# Editing a minibinder against dTDP-4-dehydrorhamnose 3,5-epimerase

The target is bacterial dTDP-4-dehydrorhamnose 3,5-epimerase: MRLVPTPLPGLIQVEADPHQDTRGQFARVYCRDSFLAAGVDFQPVQVNLSTNTAVHTLRGLHYQAGEFAEEKLVRCVAGRVWDVAVDLRHGPTRGKWHAVELDAGRMNGIYIPKGFAHGFLSLTPGAVVQYMMAPAYIPGHGRGIAWNDPDLAISWPARPAVISEADAALPPFASLT

The starting binder is: SPDDYTDEEIEEIFLAMFEHPKDDPEKAAAGFRLMQKAVDDPRFLKLYAKAYEKYEKKRKERQ

Structure prediction before any mutation:
Amino acid sequence: MRLVPTPLPGLIQVEADPHQDTRGQFARVYCRDSFLAAGVDFQPVQVNLSTNTAVHTLRGLHYQAGEFAEEKLVRCVAGRVWDVAVDLRHGPTRGKWHAVELDAGRMNGIYIPKGFAHGFLSLTPGAVVQYMMAPAYIPGHGRGIAWNDPDLAISWPARPAVISEADAALPPFASLT
Amino acid sequence: SPDDYTDEEIEEIFLAMFEHPKDDPEKAAAGFRLMQKAVDDPRFLKLYAKAYEKYEKKRKERQ
Repeated sequence: MRLVPTPLPGLIQVEADPHQDTRGQFARVYCRDSFLAAGVDFQPVQVNLSTNTAVHTLRGLHYQAGEFAEEKLVRCVAGRVWDVAVDLRHGPTRGKWHAVELDAGRMNGIYIPKGFAHGFLSLTPGAVVQYMMAPAYIPGHGRGIAWNDPDLAISWPARPAVISEADAALPPFASLT
Repeated sequence: SPDDYTDEEIEEIFLAMFEHPKDDPEKAAAGFRLMQKAVDDPRFLKLYAKAYEKYEKKRKERQ
């Protein structure tokens, strides 16, 4: 597997190197030693899945506040999603975003460090997203930002067909402290 | 130490990291360590952004 830098320091694309045979393909999709070699001590403690029945299902933008700020490795394990990370760190990159298509056939992922919000738009029906996370998801510490915030100006590839009431009501980016 | 590098040296290390991440693991690791400094050091962040823009310009011109 290869770690590929992005325009946002610390946000890292993770490329698989699949070995193909008559059964299908096999790839390493997480390796602690590979992250350590890049100076990242990422030790996930929880793995979660989301299933996204309809195409153009939107989730996000989500983060955990304060001492519960999380880092995660996100992959699509069935179908395809357009995955976006928004930099919330105090500094010149605050409010900038980077997106990548996550594809189950490519087995690629995105490592999202602490200080980012995360979301995606599914590009196929039945998309399944996997989250390897540290620390664990903590109920009551979840926060979010409006997916369509005009200051973020995220270039979503399509309008969402499905979004939860909770995600549709998330506050503007300008309201963050 | 990384603080003793010139701006040009830092930019070259970042550019090499963007151009050759899989072909030179030691250079890639050095670039990733400097990238961690760019997370909260404005000088390194500016040079990171400058190197990325140069990398993207070269990549698009080769298309």

Structures and outcomes here are computed rather than measured, so read every effect on binding as a prediction.

Step 1. Making F32V, M35Y, A38V and L45F in the binding region is predicted to disfavor binding heavily. In binder helix 2, F32 lies against target L3, P5, I12 and A38, and M35 against target P9, G10 and I12. The binder's own A38 touches target P9, and its L45, in helix 3, spans target P9 and P92. The variant cannot be placed reliably. Reshaping so many close-fitting side chains probably spoils the fit, and the starting design remains the baseline.

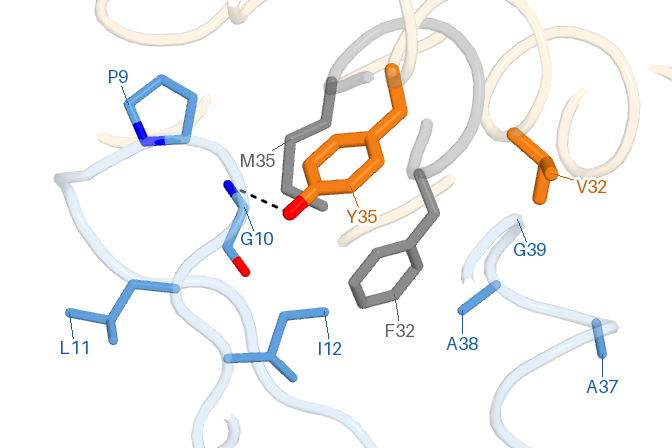
M35Y and F32V near target P9, G10, I12 and A38, with old side chains gray, new ones orange and target residues blue. Dashes in these pictures mark polar contacts in a single prediction; the text goes by what most predictions agree on, which may be fewer bonds.

Step 2. With D24N, Q36R and P42D, the binder is expected to bind less strongly. Its loop position 24 makes no lasting contact either way. Binder Q36 only grazes target A38, G39 and V40, whereas the arginine hydrogen-bonds to the G39 backbone, and binder D42 newly brushes target P92. Meanwhile binder K22 loses target R2, which may outweigh those gains. The edits are dropped.

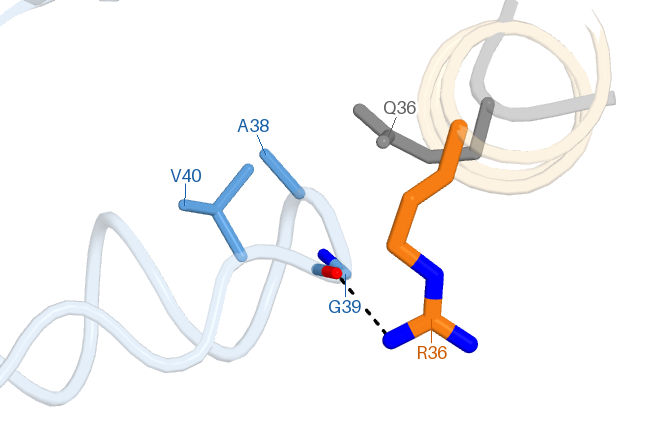
Q36R beside target A38, G39 and V40.

Step 3. According to the model, V39T, L45V and Y48T likely diminish binding severely. All three original side chains touch target P9, and binder Y48 also rests on target P7 and hydrogen-bonds to the backbone of target T6. No dependable complex emerges. I suspect the shorter side chains at 45 and 48 cannot reach this target loop, but the edits are not separated. The baseline stays.

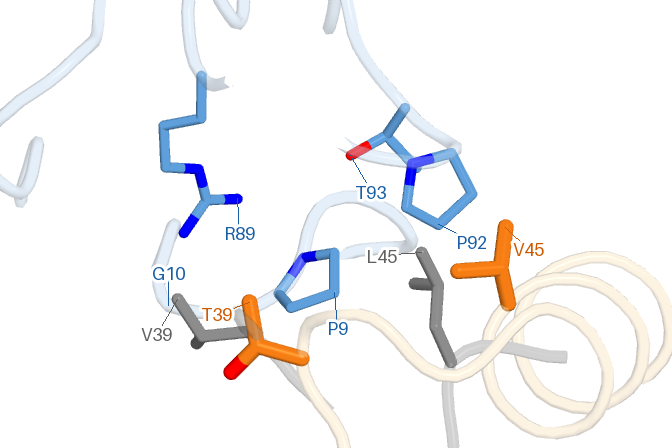
V39T and L45V with target P9, R89, P92 and T93.

Step 4. Predicted binding after binder edits T6S, P21T and K22E is on par with the baseline. All three lie in loops, and position 6 has no stable contact before or after. Binder T21 gains contact with target V4 and P5, but E22 only skims target R2, where the lysine packed, and binder F32 loses target I12. Gains and losses may cancel, and nothing is kept.

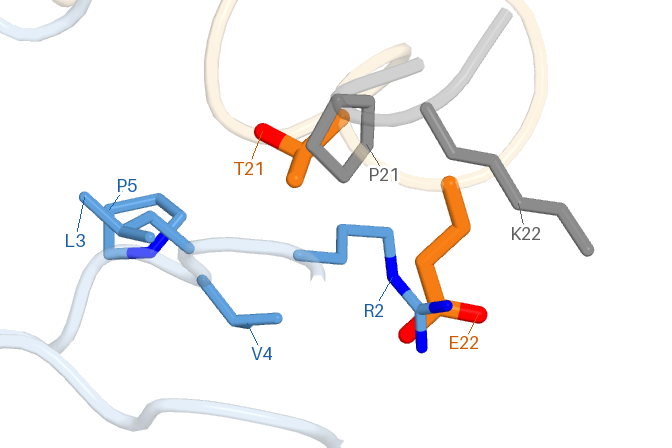
P21T and K22E alongside target R2, L3, V4 and P5.

Step 5. At the interface, F18I, M35K, A38Y and L45V strongly disfavor binding in the model. In the baseline, binder F18 in helix 1 sits on target P5, and the other three surround target P9. The variant has no trustworthy pose. A charge in place of a packed methionine, or a ring in place of an alanine, could each be costly. All four are discarded.

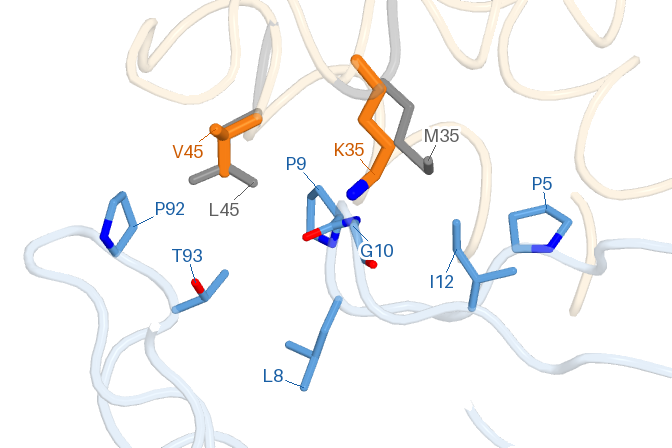
M35K and L45V, overlaid on the baseline pose, near target P9, G10, I12 and P92.

Step 6. Edited by P21A, Q36R and P42D, the binder is predicted to bind more strongly. Its A21 now touches target P5 and its D42 touches target P92, where neither proline held a contact, while binder R36 has no steady partner. Binder K22 trades packing against target R2 for a backbone hydrogen bond to it and gains target V4, though binder F32 loses target I12. Step 2 shares Q36R and P42D, so the difference points to adding P21A, which may let the loop settle, or to omitting D24N. This becomes the baseline.

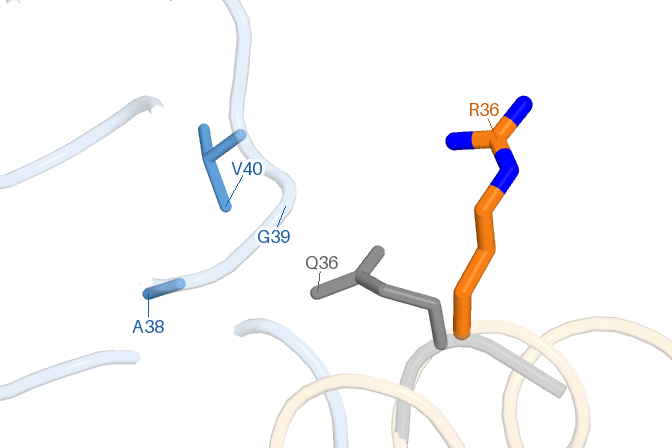
Q36R shown with target A38, G39 and V40.

Step 7. The model says V39I likely enhances binding. This helix 2 position touches target P9 and R89 both before and after. With no new partner, my reading is that the extra methyl group fits more snugly against the proline ring and the arginine's aliphatic stem. I39 is carried forward.

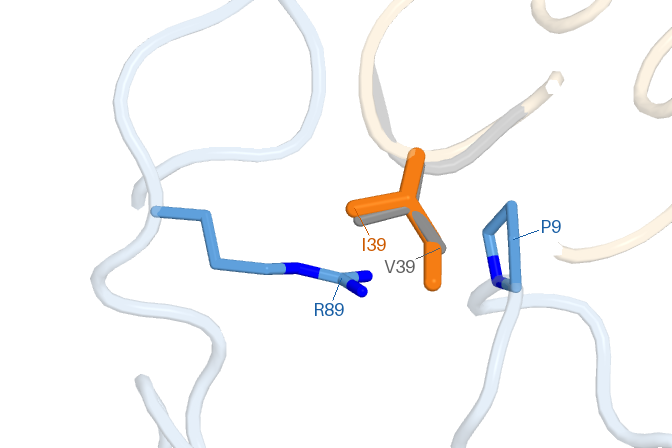
V39I next to target P9 and R89.

Step 8. Computed binding after K22L, L45N and Y52H is far worse than the baseline's. Before the edits, binder K22 engages target R2 and V4, binder L45 meets target P9, P92 and T93, and binder Y52 in helix 3 covers target P7. Afterwards the placement is uncertain. More polar side chains may suit those proline rings poorly, although the loop edit could contribute. None is retained.

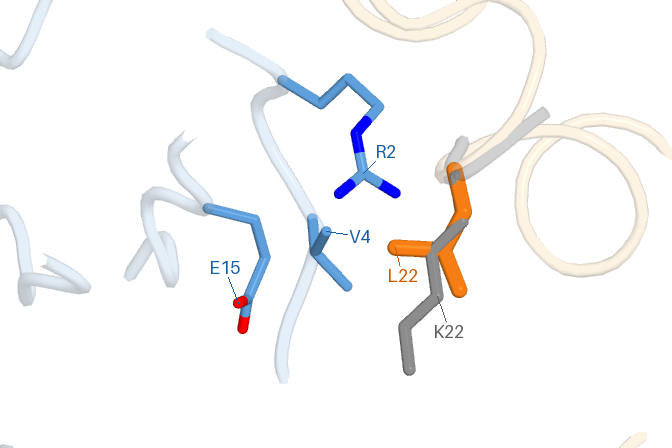
K22L, superposed on the baseline pose, with target R2, V4 and E15.

Step 9. L45E, within the binding region, is predicted to disfavor binding sharply. The leucine sits among target P9, P92 and T93, and this single edit leaves the model unable to dock the binder convincingly. A carboxylate there would probably shed water with no positive partner to compensate. The baseline is unchanged.

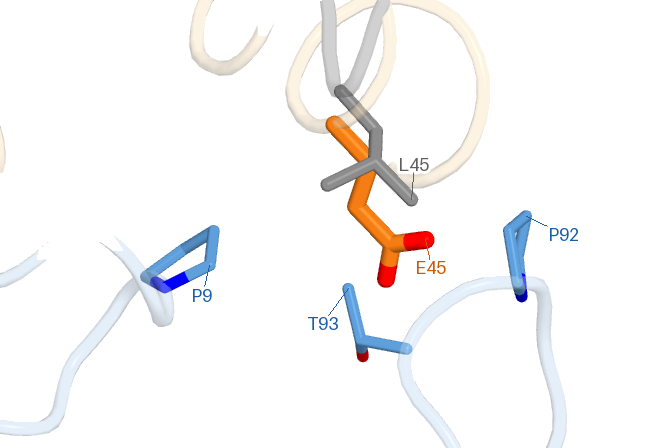
L45E, laid onto the baseline pose, among target P9, P92 and T93.

Step 10. Given F32Y, A38P and Y52N, the binder is expected to bind much less strongly. No reliable pose results, so I can only reason from the old contacts. F32Y brings a hydroxyl to nonpolar target L3, P5 and A38, and Y52N removes the ring lying on target P7. A38P puts a helix breaker where binder helix 2 meets target P9. The set is rejected.

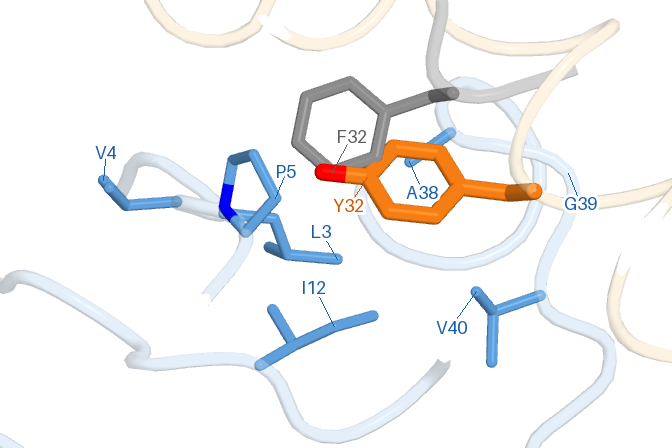
F32Y near target L3, P5, I12 and A38.

Step 11. By the model's account, I39E likely has little effect on binding. The glutamate keeps the isoleucine's contact with target P9, adds target G10, and replaces packing on target R89 with a salt bridge. That pairing may roughly repay the cost of bringing a charge into the interface. The baseline keeps I39.

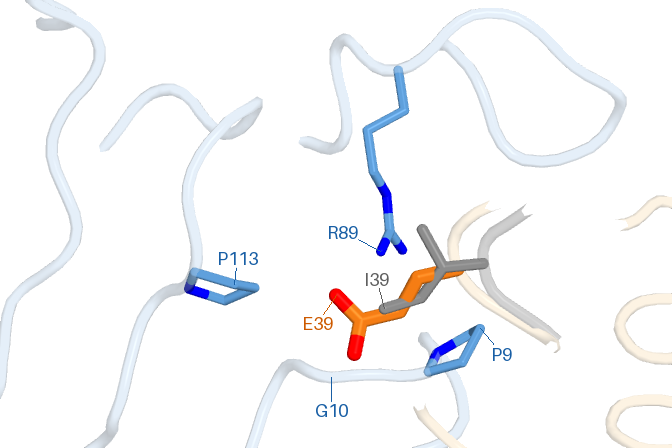
I39E with target P9, G10, R89 and P113.

Step 12. Modelled binding after I39M falls far below the baseline. The isoleucine fits against target P9 and R89, whereas the methionine variant has no well-defined placement. Hydrophobicity alone seems insufficient, yet branching cannot be essential, since glutamate is tolerated. The contacts do not explain so large a drop, and I39 stays.

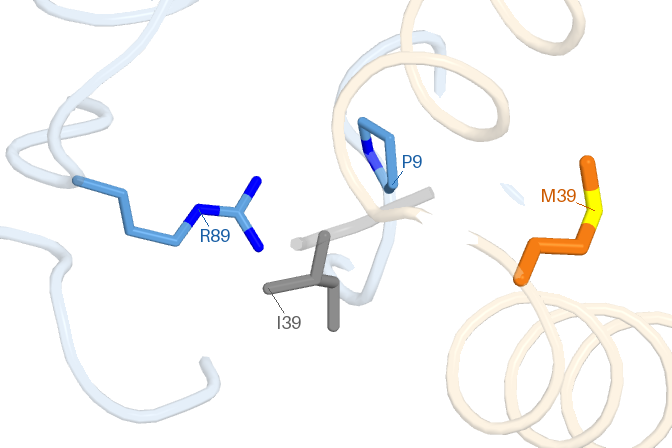
I39M, overlaid on the baseline pose, beside target P9 and R89.

Step 13. Together, M17A, M35Y and R36L greatly disfavor predicted binding. In the baseline, binder M17 in helix 1 touches target P5, binder M35 lies over target P9, G10 and I12, and binder R36 has no regular partner. The new pose is unresolved. M35Y also appears in step 1, so a rigid ring may fit badly here, but shortening M17 could matter as well. The edits are set aside.

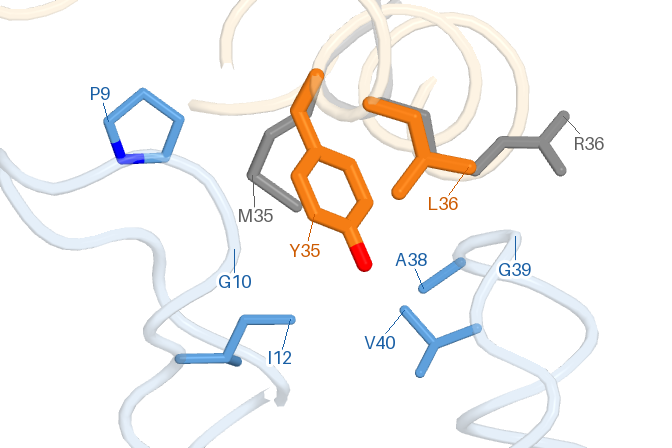
M35Y and R36L near target P9, G10, I12 and G39.

Step 14. With F18Y, K22D and F32A, the binder is predicted to bind less strongly, and its pose shifts. Binder Y18 keeps target P5 and adds L3 and I12, while binder A32 gives up the phenylalanine's contacts for target G39. Binder D22 loses target R2 and V4. Binder Y52 gains target P5 and T6, and binder Y55 gains target V4, but binder M17 and A21 leave target P5 and binder M35 leaves target I12. The new contacts apparently do not make up for the old, and the baseline holds.

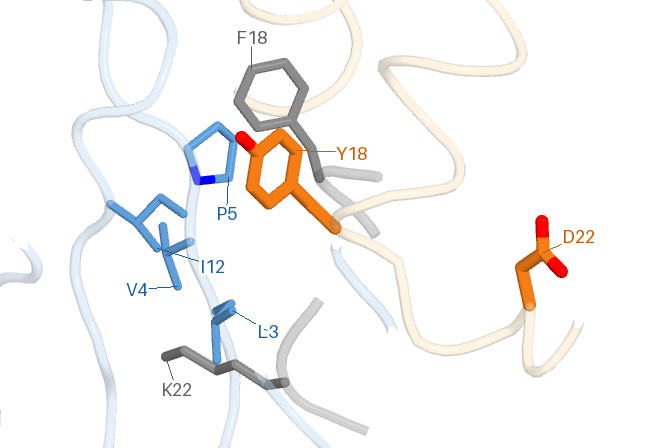
F18Y and K22D, with the old binder laid onto the new pose, near target L3, V4, P5 and I12.

Step 15. From the model, K22E, A38Q and Y48N likely diminish binding a great deal. There is no credible pose to inspect. Asparagine is probably too short to reproduce the tyrosine's hydrogen bond to target T6 and its cover over P7 and P9, and glutamine may crowd target P9 where alanine fitted. K22E alters the residue engaging target R2 and V4, though it is part of a neutral set in step 4. Nothing carries forward.

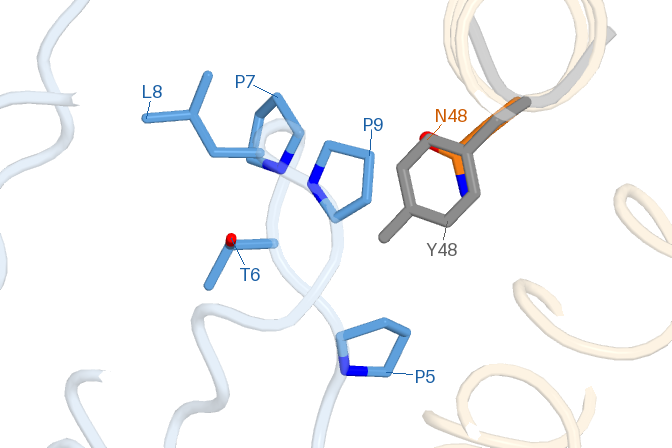
Y48N, superposed on the baseline pose, along target P5 through P9.

Step 16. Predicted binding after K22R, L45G, K46E and A49I is better than the baseline's. Binder R22 lacks the lysine's backbone hydrogen bond but lies against target R2, V4 and E15, forming a salt bridge with E15. In binder helix 3, G45 only grazes target P92, but two previously unengaged positions come into play: E46 meets target P92, and I49 meets target P92 and T93. Binder Y48 gains target L8, and binder M35 loses target I12. The neighbors seem to take over part of the leucine's job, though no edit can be credited alone. All four enter the baseline.

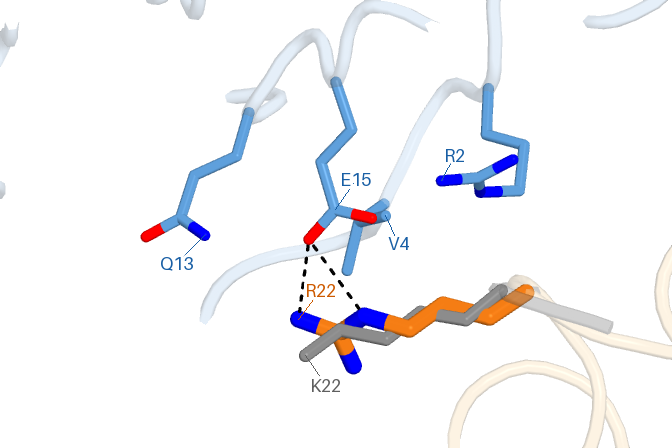
K22R with target R2, V4, Q13 and E15.

Step 17. I39E, made in this new baseline, has a roughly neutral influence on predicted binding. Glutamate retains the contacts with target P9 and R89, adds target G10 and again forms the R89 salt bridge, while binder M35 regains target I12. As in step 11, charge pairing and nonpolar fit look about equally useful here. I39 is retained.

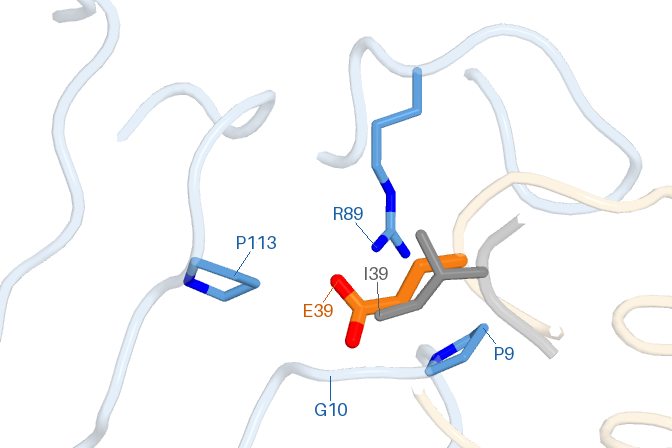
I39E beside target P9, G10, R89 and P113.

Step 18. Edited by R22H, I39L, E46S and I49F, the binder is expected to bind far less strongly. Binder H22 loses the salt bridge to target E15 and only brushes R2 and V4. Binder L39 keeps target P9 but loses R89. In helix 3, firm packing gives way to glancing contact, of S46 with target P92 and of F49 with target P7 and T93. Loosening at all four sites plausibly adds up, and the baseline stands.

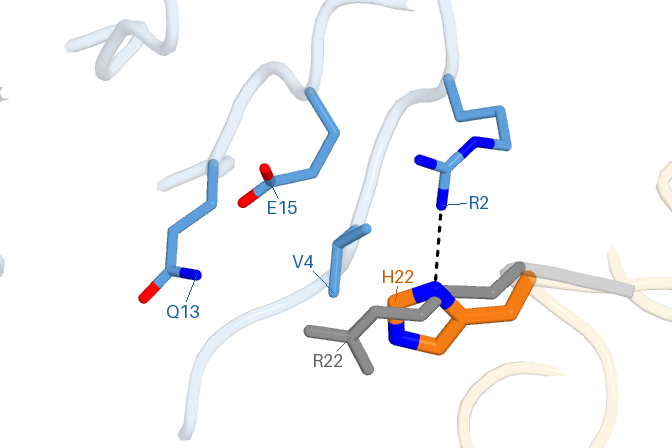
R22H near target R2, V4, Q13 and E15.

Step 19. The model indicates that F18Y, R22W and A38K likely diminish binding drastically. It cannot place the variant with any certainty. Tryptophan cannot form the arginine's salt bridge to target E15, lysine brings bulk and charge to the alanine's spot on target P9, and tyrosine adds a hydroxyl to the ring on target P5. Any of these could contribute, and none is adopted.

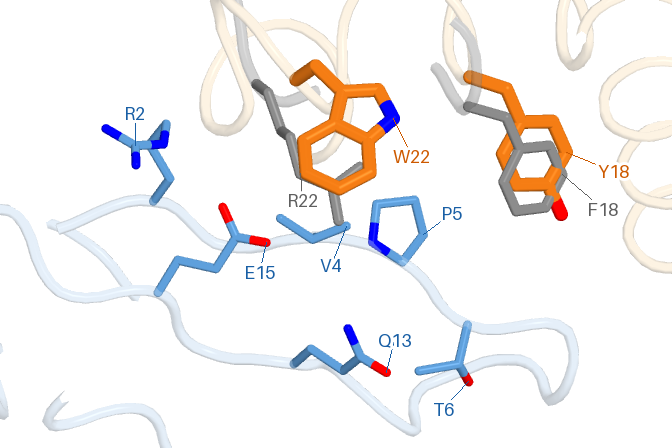
R22W and F18Y, overlaid on the baseline pose, near target R2, V4, P5 and E15.

The best design is the one from step 16, which differs from the start by P21A, K22R, Q36R, V39I, P42D, L45G, K46E and A49I. It is predicted to bind far better than the start, with a confidently modelled interface.

Its sequence is: SPDDYTDEEIEEIFLAMFEHARDDPEKAAAGFRLMRKAIDDDRFGELYIKAYEKYEKKRKERQ

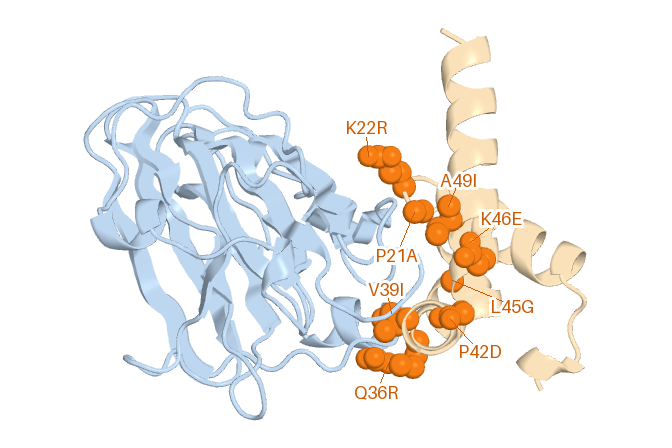
The final complex, with the target pale blue, the binder pale orange and side chains that differ from the start as orange spheres.

The predictions favor a binder that covers the target's loop prolines, P5, P7, P9 and P92, with closely fitted, mostly nonpolar side chains. Binder M17, F18 and A21 gather on target P5, with binder F32 nearby on target L3 and A38. Binder Y48 and Y52 cover target P7, and Y48 adds a hydrogen bond to the target T6 backbone. Binder M35, a small A38, I39 and Y48 enclose target P9. Most of these positions change only in groups, so their individual requirements are inferred.

Around that core, the models favor arginine at binder position 22, paired with target E15, and isoleucine or glutamate at 39, beside target R89. Target P92 and T93 can be covered by binder L45 or, as in the best design, by E46 and I49 alongside a glycine at 45.

The clearest things to avoid are glutamate at binder position 45 and methionine at 39, each predicted to be very costly on its own. Grouped edits also argue against shrinking the binder's aromatics at 32, 48 and 52, enlarging its A38, or putting a ring or a charge at 35.